# An antibody interface with a Streptomyces BetR domain

A threonine near the start of a helix, just after a glycine and a proline, offered its hydroxyl group at the largely helical site studied here. The target was a BetR domain-containing protein from Streptomyces, and the binder was an antibody Fv. All structures were modelled, so every effect on binding was a prediction rather than a measurement.

Target sequence: MGKFAAALSTSERTLRITVAALMRACGENQTSLAAGLRITQGQVSRKQTGAAAWSLGDIDRLSAHYGIPVPDLLCGPTHAVEKLSPRRLAAVVGGSQEVITV

Starting design: VH: EVQLVQSGAEVKKPGASVKVSCKASGYSFLDVEMHWVRQAPGQGLEWIGYIYPGVGFTTYRRKFQGRVTMTADTSTSTVYMELSSLRSEDTAVYYCARGDYSEDSPYSFAYWGQGTLVTVSS VL: DVQVTQSPSSLSASVGDRVTITCRSSQSLERFGGFTNLSWYLHKPGKAPQLLIYEASKRASGVPDRFSGSGSGTDFTLTISSLQPEDFATYYCQQSVGHPYTFGQGTKVEIK

Predicted structure:
Amino acid sequence: MGKFAAALSTSERTLRITVAALMRACGENQTSLAAGLRITQGQVSRKQTGAAAWSLGDIDRLSAHYGIPVPDLLCGPTHAVEKLSPRRLAAVVGGSQEVITV
Amino acid sequence: EVQLVQSGAEVKKPGASVKVSCKASGYSFLDVEMHWVRQAPGQGLEWIGYIYPGVGFTTYRRKFQGRVTMTADTSTSTVYMELSSLRSEDTAVYYCARGDYSEDSPYSFAYWGQGTLVTVSS
Amino acid sequence: DVQVTQSPSSLSASVGDRVTITCRSSQSLERFGGFTNLSWYLHKPGKAPQLLIYEASKRASGVPDRFSGSGSGTDFTLTISSLQPEDFATYYCQQSVGHPYTFGQGTKVEIK
């Protein structure tokens, strides 16, 4: 943790921590998040261990996946979790069986 | 081991400001938010707000907006809470408390400072 | 704002008694992902609050197993199965589903 965190910028560390909080709030694992972001589980793992950074392109994918505006993803994990909607949470937690409202 | 050590008691007059410090150790200071909670005599616990030191993001309870400012000094791992335009009802013990959203005890306060008594009297 | 209300505001009990404190929320405290944003704290004069229970029912590290939490949605209970002399304190529930985070008004437990 600490040695890889030292290699990341402040915002990159904040994103990693924020994604961890969002995954917990939504009941996601790395495989389901990877599917939602259209990247591999290995890529998610490296970003979450700090071996790679969440890129600017990744932020756009995260914003679309969680339904959270990009600025709100950059303000810390508690703020980001506060921006999740009940509808988005239900859809993400549902996994292979979607509960998306129309 | 997580430790939060607060500055000493303060006595202030109405209209003054007070700045309470909370020095953190034993964890990655930038990665974890710091909350402030107070207790006035004979009252319950009241949440004031928090700072996320990683990017300096703050959120304050509405009643304190405009009077409270939270800052962080990364070089000393210290959070400050400044409360201005003090009134007698601001007399309280002020606690810093470490938030946690990704570790044990998420969304709760497992670690607290020892408290700082602020007395506002004319 | 989400409000939490405790009952009773105070109680007296003897060592060995079973004590029950309730907390009622103005809104559901359920978060998706399988946890409930309700915590219980013990607070003694001159000391910092101590976390007892998080996620409605999970004991914090080092907390004796005589303390248990239960409930879901809007209704929650802290139970002390066999009251000990050191349990004389004020107890608070706290919601963290949304800001401002709010505490109950407190329940003072007096041993006698």

Residues were numbered sequentially along each chain, without an antibody numbering scheme. Binder residues are marked VH or VL, and all others belong to the target. Each round compared one mutation with the parent, the best design up to that point.

## The VH surface around target Thr78

Round 1 changed VH Glu33, which hydrogen-bonded to Thr78, to Ser. The result was a large predicted loss, and the complex could not be modelled reliably. Serine was probably too short to replace the carboxylate as a partner for the threonine.

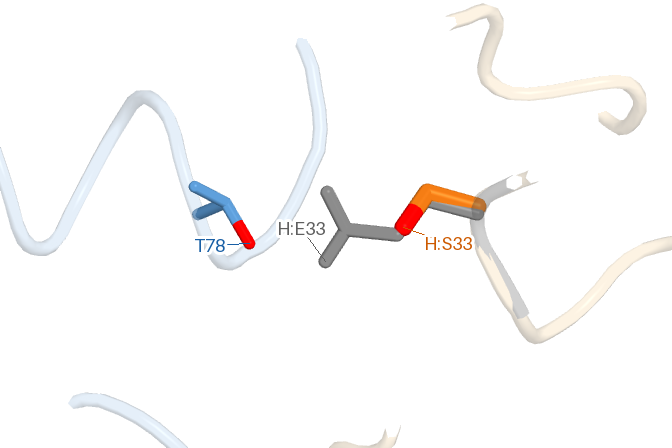
VH Glu33 to Ser, laid onto the parent's pose beside Thr78, with the old side chain gray, the new one orange and the target blue. These views use one predicted model apiece and draw its polar contacts as dashes; some don't hold up in repeat predictions, and the text doesn't count them.

In round 2, VH Phe57, which lay against Cys75 and His79, became Tyr. Predicted binding was essentially unchanged, and the parent was retained. Tyrosine kept both contacts and hydrogen-bonded to His79, while VL Phe35 lost contact with Arg24. The new bond may have done little more than replace one to water.

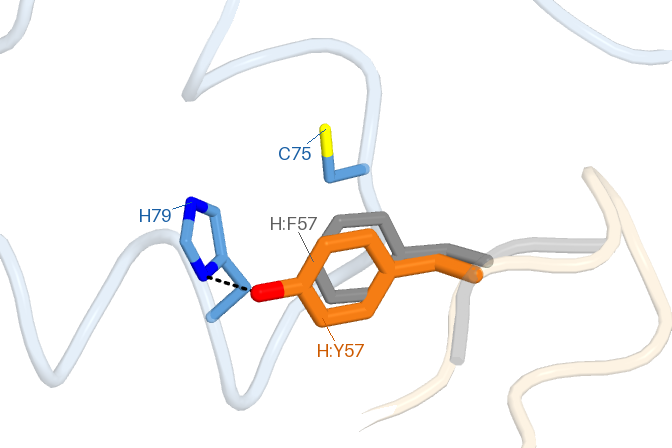
VH Phe57 to Tyr, with target Cys75 and His79.

VH Tyr52 to Leu, in round 3, replaced a ring resting on Thr14, Gly76 and Pro77. It was predicted to impair binding severely, and no dependable binding geometry emerged. A shorter, branched side chain presumably could not span these two segments of the target.

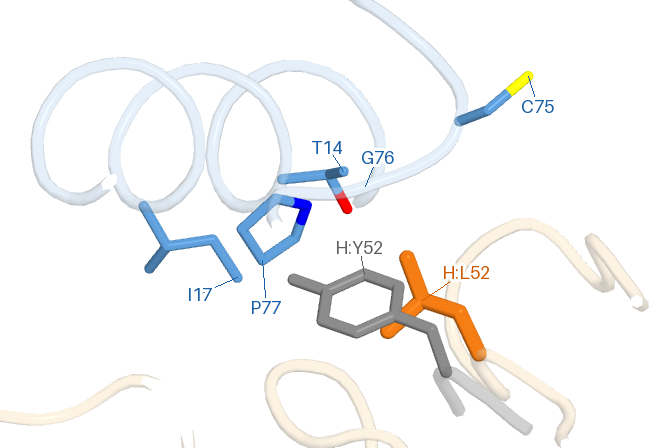
VH Tyr52 to Leu, with target Thr14, Ile17, Gly76 and Pro77.

## CDR-L1 and CDR-H1

Round 4 mutated VL Asn37, which had no consistent target contact, to Phe. A predicted gain made this variant the parent. The binder shifted, the new ring met Val81, and VH Tyr107 reached both Val81 and the Ala21 backbone, although VL Phe32 left Leu89. The benefit plausibly came from added nonpolar packing together with this repositioning.

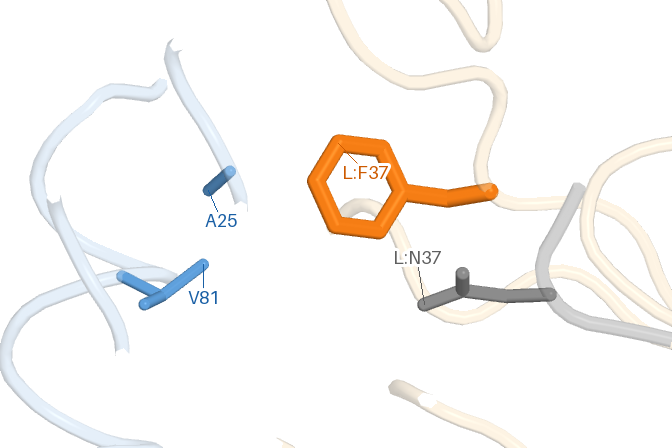
VL Asn37 to Phe, with target Ala25 and Val81.

Round 5 tested VH Glu33 to Ile, again replacing the hydrogen-bond partner of Thr78. The predicted loss was large, with no trustworthy model of the complex. Since neither a small polar residue nor a hydrophobic one sufficed, the position appeared to need glutamate's reach and carboxylate.

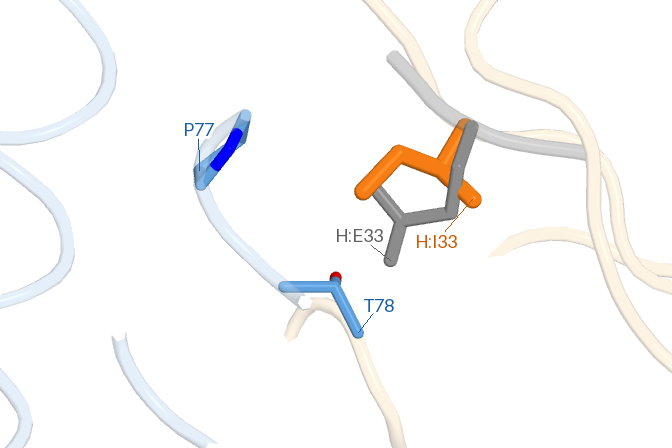
VH Glu33 to Ile, laid onto the parent's pose, with target Pro77 and Thr78.

VL Phe35, now resting on Ala25, became Arg in round 6. This was predicted to impair binding. Arginine touched Arg24 and Ala25 and hydrogen-bonded to the Arg24 backbone, but VH Tyr101 lost Ile17. Placing a positive charge beside the target's arginine may have outweighed the added contacts.

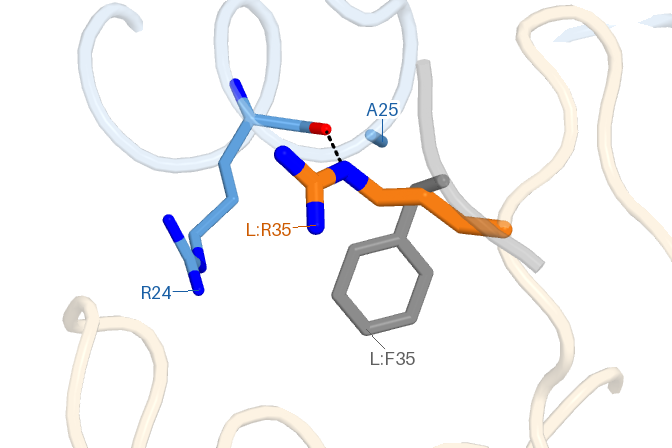
VL Phe35 to Arg, with target Arg24 and Ala25.

Round 7 exchanged VL Phe32, which contacted Cys26 and Leu84, for Leu. The prediction was neutral, so the parent stood. Leucine lay against Arg88 instead, while VL Arg31 took over Leu84, suggesting that this part of the loop could redistribute its contacts.

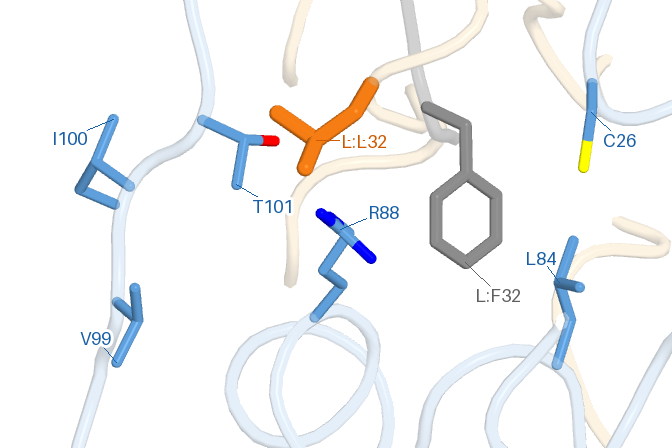
VL Phe32 to Leu, with target residues including Cys26, Leu84 and Arg88.

## Across the VH loops

In round 8, VH Phe57 to Ile removed the ring facing Cys75 and His79. Neither a gain nor a loss was predicted, and the mutation was not kept. Isoleucine retained only Cys75. Hydrogen bonds to Arg13 and Thr14 disappeared elsewhere, perhaps offset by new contacts from VH Glu33 and VL His99 to Thr78.

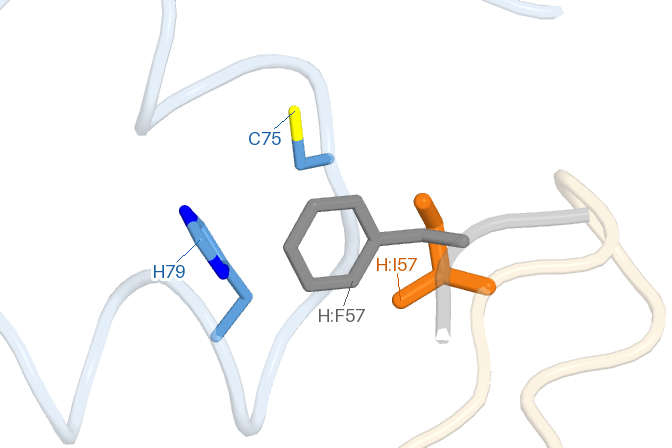
VH Phe57 to Ile, with target Cys75 and His79.

Round 9 turned VH Ser28, which hydrogen-bonded to Arg13, into Ala. Predicted binding held level, leaving the parent in place. Alanine only grazed Arg13, while VH Glu33 engaged Thr78 more fully. The serine's bond therefore seemed dispensable.

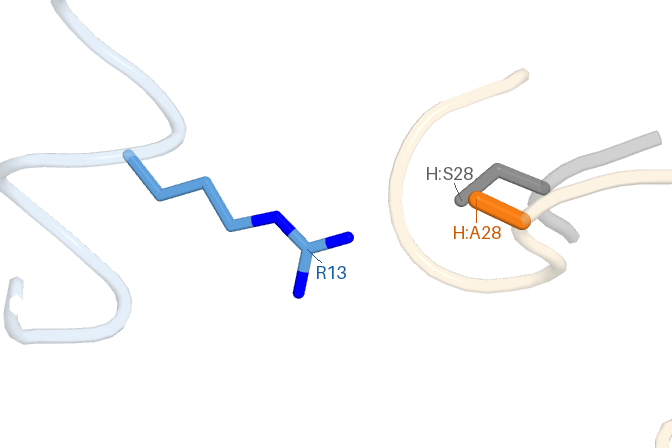
VH Ser28 to Ala, with target Arg13.

VH Tyr107 hydrogen-bonded to the Ala21 backbone and covered Arg24, Ala25 and Val81 before round 10 changed it to Asp. A predicted loss followed. Aspartate formed a salt bridge with Arg24, but the binder shifted, separating VL Phe37 from Val81 and VH Tyr101 from Ile17. The charge pair and contacts gained elsewhere apparently could not replace the ring's packing.

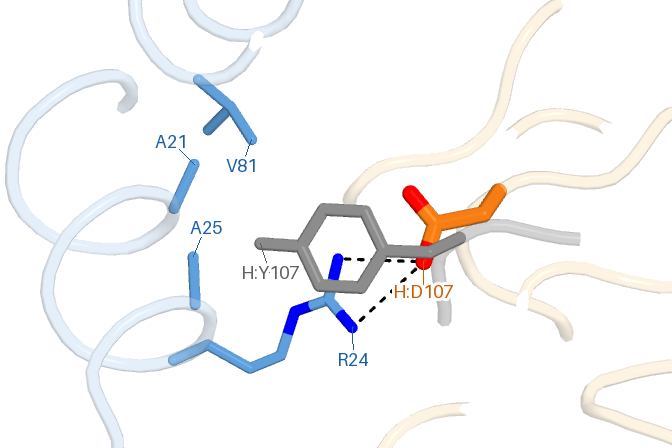
VH Tyr107 to Asp, with target Ala21, Arg24, Ala25 and Val81.

Round 11 introduced VH Phe57 to Arg at the contact with Cys75 and His79. It made no appreciable difference to predicted binding and was not adopted. Arginine kept both contacts and hydrogen-bonded to His79, amid mixed changes elsewhere. The tolerance of Tyr, Ile and Arg suggested that reaching Cys75 was enough here.

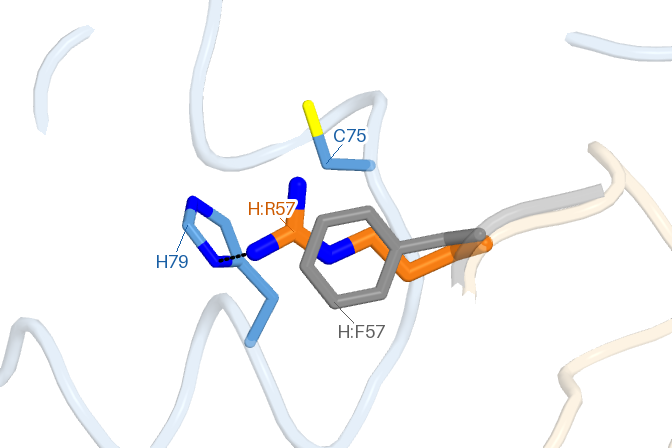
VH Phe57 to Arg, with the parent laid onto the new pose beside target Cys75 and His79.

## Aromatic contacts and the CDR-H3 loop

Round 12, VL Phe35 to Tyr, added a hydroxyl to the ring on Ala25. It was predicted to improve binding and was carried forward. The residue kept its packing and formed a backbone-to-backbone hydrogen bond with Ala25, while VH Glu33 gained contacts with Thr78. The hydroxyl had no evident target partner, so its effect may have been indirect, through the seating of the loop.

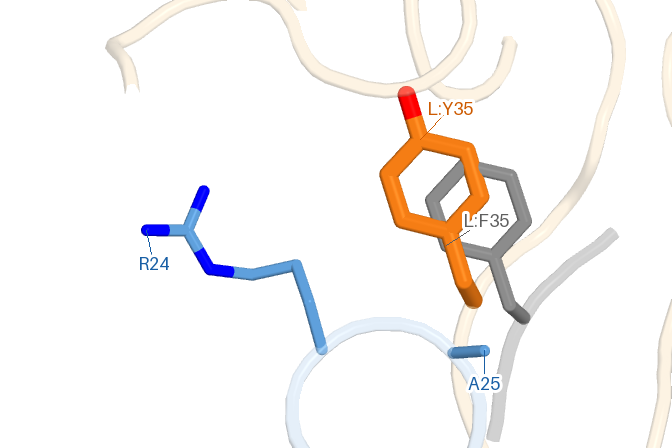
VL Phe35 to Tyr, with target Arg24 and Ala25.

In round 13, VH Tyr52 to His altered a residue that hydrogen-bonded to Thr14 and lay across Thr14, Gly76 and Pro77. The predicted loss was severe, and the binder could not be placed with confidence. Taken with the leucine result, this implied that neither aromaticity nor hydrophobicity alone replaced tyrosine's length and hydroxyl.

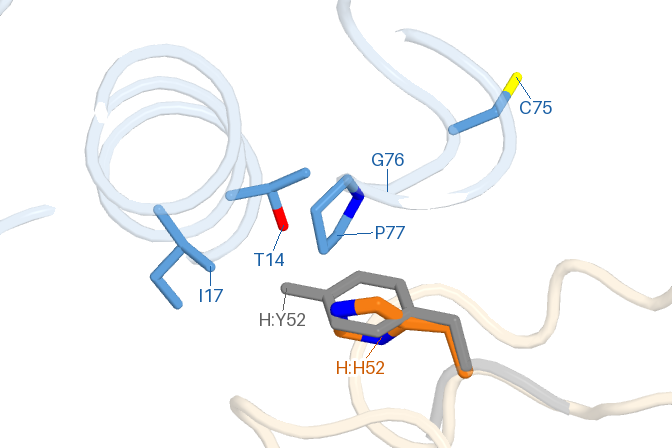
VH Tyr52 to His, laid onto the parent's pose, with target Thr14, Ile17, Gly76 and Pro77.

Round 14 made VH Tyr107 to Phe, at a residue then bonded to the Ala21 backbone and touching Ala21, Arg24 and Val81. This brought a predicted gain and a new parent. Phenylalanine lost the hydrogen bond but contacted all three residues plus Ala25, while VH Leu30 reached Arg13 and VH Tyr52 reached Ile17. The patch probably suited a nonpolar ring better than either a hydroxyl or a carboxylate.

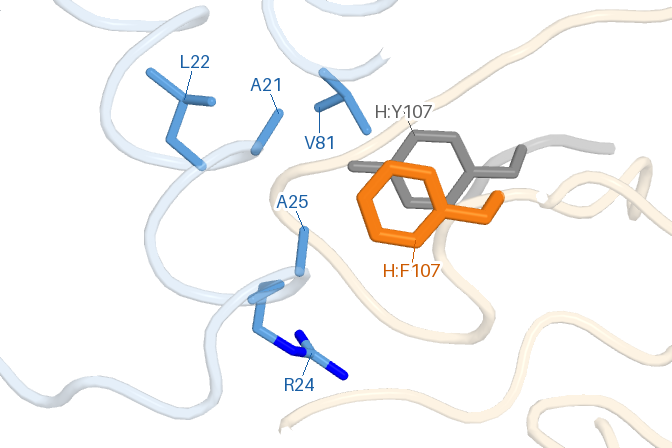
VH Tyr107 to Phe, with target Ala21, Arg24, Ala25 and Val81.

VH Tyr50, which touched Thr78 and hydrogen-bonded to the His79 backbone, became Trp in round 15. The mutation was predicted to impair binding. Tryptophan contacted both residues without that bond, and VH Tyr52 lost Ile17. The larger ring may have disturbed its neighbours as well as removing a useful hydroxyl.

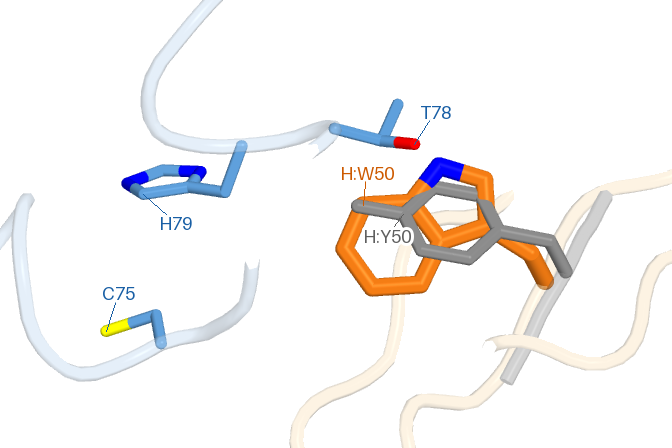
VH Tyr50 to Trp, with target Cys75, Thr78 and His79.

Round 16 changed VH Ser102, which only brushed Arg24, to Asp. Predicted binding stayed about the same, as did the choice of parent. Aspartate met Ala20 without forming a salt bridge to Arg24. Renewed contact between VL Phe37 and Val81 may have balanced the packing that VH Leu30 and VH Asp31 lost at Arg13.

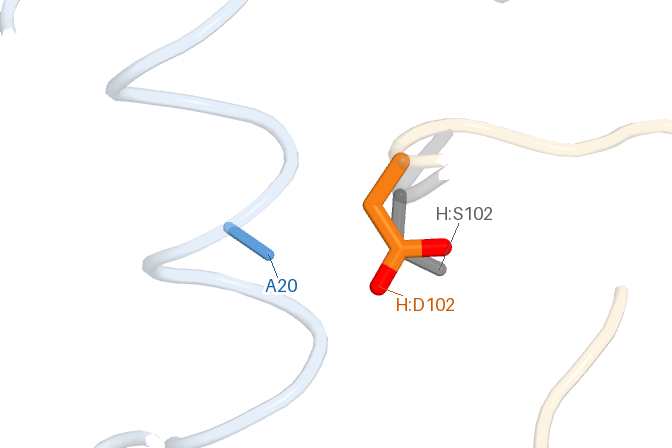
VH Ser102 to Asp, with target Ala20.

## The interface as a whole

The best design came from round 14 and combined VL Asn37 to Phe, VL Phe35 to Tyr and VH Tyr107 to Phe. It showed a large predicted gain over the start, with a confidently modelled interface.

Final design: VH: EVQLVQSGAEVKKPGASVKVSCKASGYSFLDVEMHWVRQAPGQGLEWIGYIYPGVGFTTYRRKFQGRVTMTADTSTSTVYMELSSLRSEDTAVYYCARGDYSEDSPFSFAYWGQGTLVTVSS VL: DVQVTQSPSSLSASVGDRVTITCRSSQSLERFGGYTFLSWYLHKPGKAPQLLIYEASKRASGVPDRFSGSGSGTDFTLTISSLQPEDFATYYCQQSVGHPYTFGQGTKVEIK

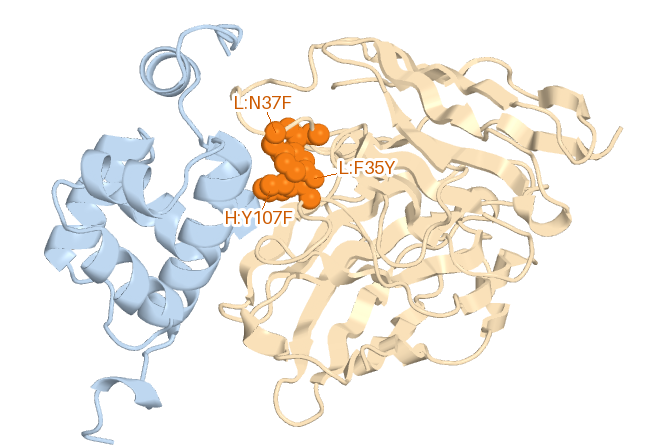
The final complex, with the target pale blue, the binder pale orange and side chains that differ from the start as orange spheres.

Around Pro77 and Thr78, the predictions favored precisely placed polar groups: glutamate at VH 33 bonding to Thr78, tyrosine at VH 52 spanning Thr14 and Pro77, and tyrosine at VH 50 reaching the His79 backbone. VH Asp31 paired with Arg13 and Arg16, and VH Tyr101 bonded to Thr78, though neither was varied. Around Ala25, they favored aromatic packing, with phenylalanine at VH 107 and VL 37 and tyrosine at VL 35, all three touching that alanine in the final model.

VH 28, VH 57 and VL 32 tolerated the substitutions tried without benefit. The predictions argued against shortening VH 33 or VH 52, enlarging VH 50, or trading the rings at VH 107 and VL 35 for charged side chains, even where these offered a new salt bridge or hydrogen bond.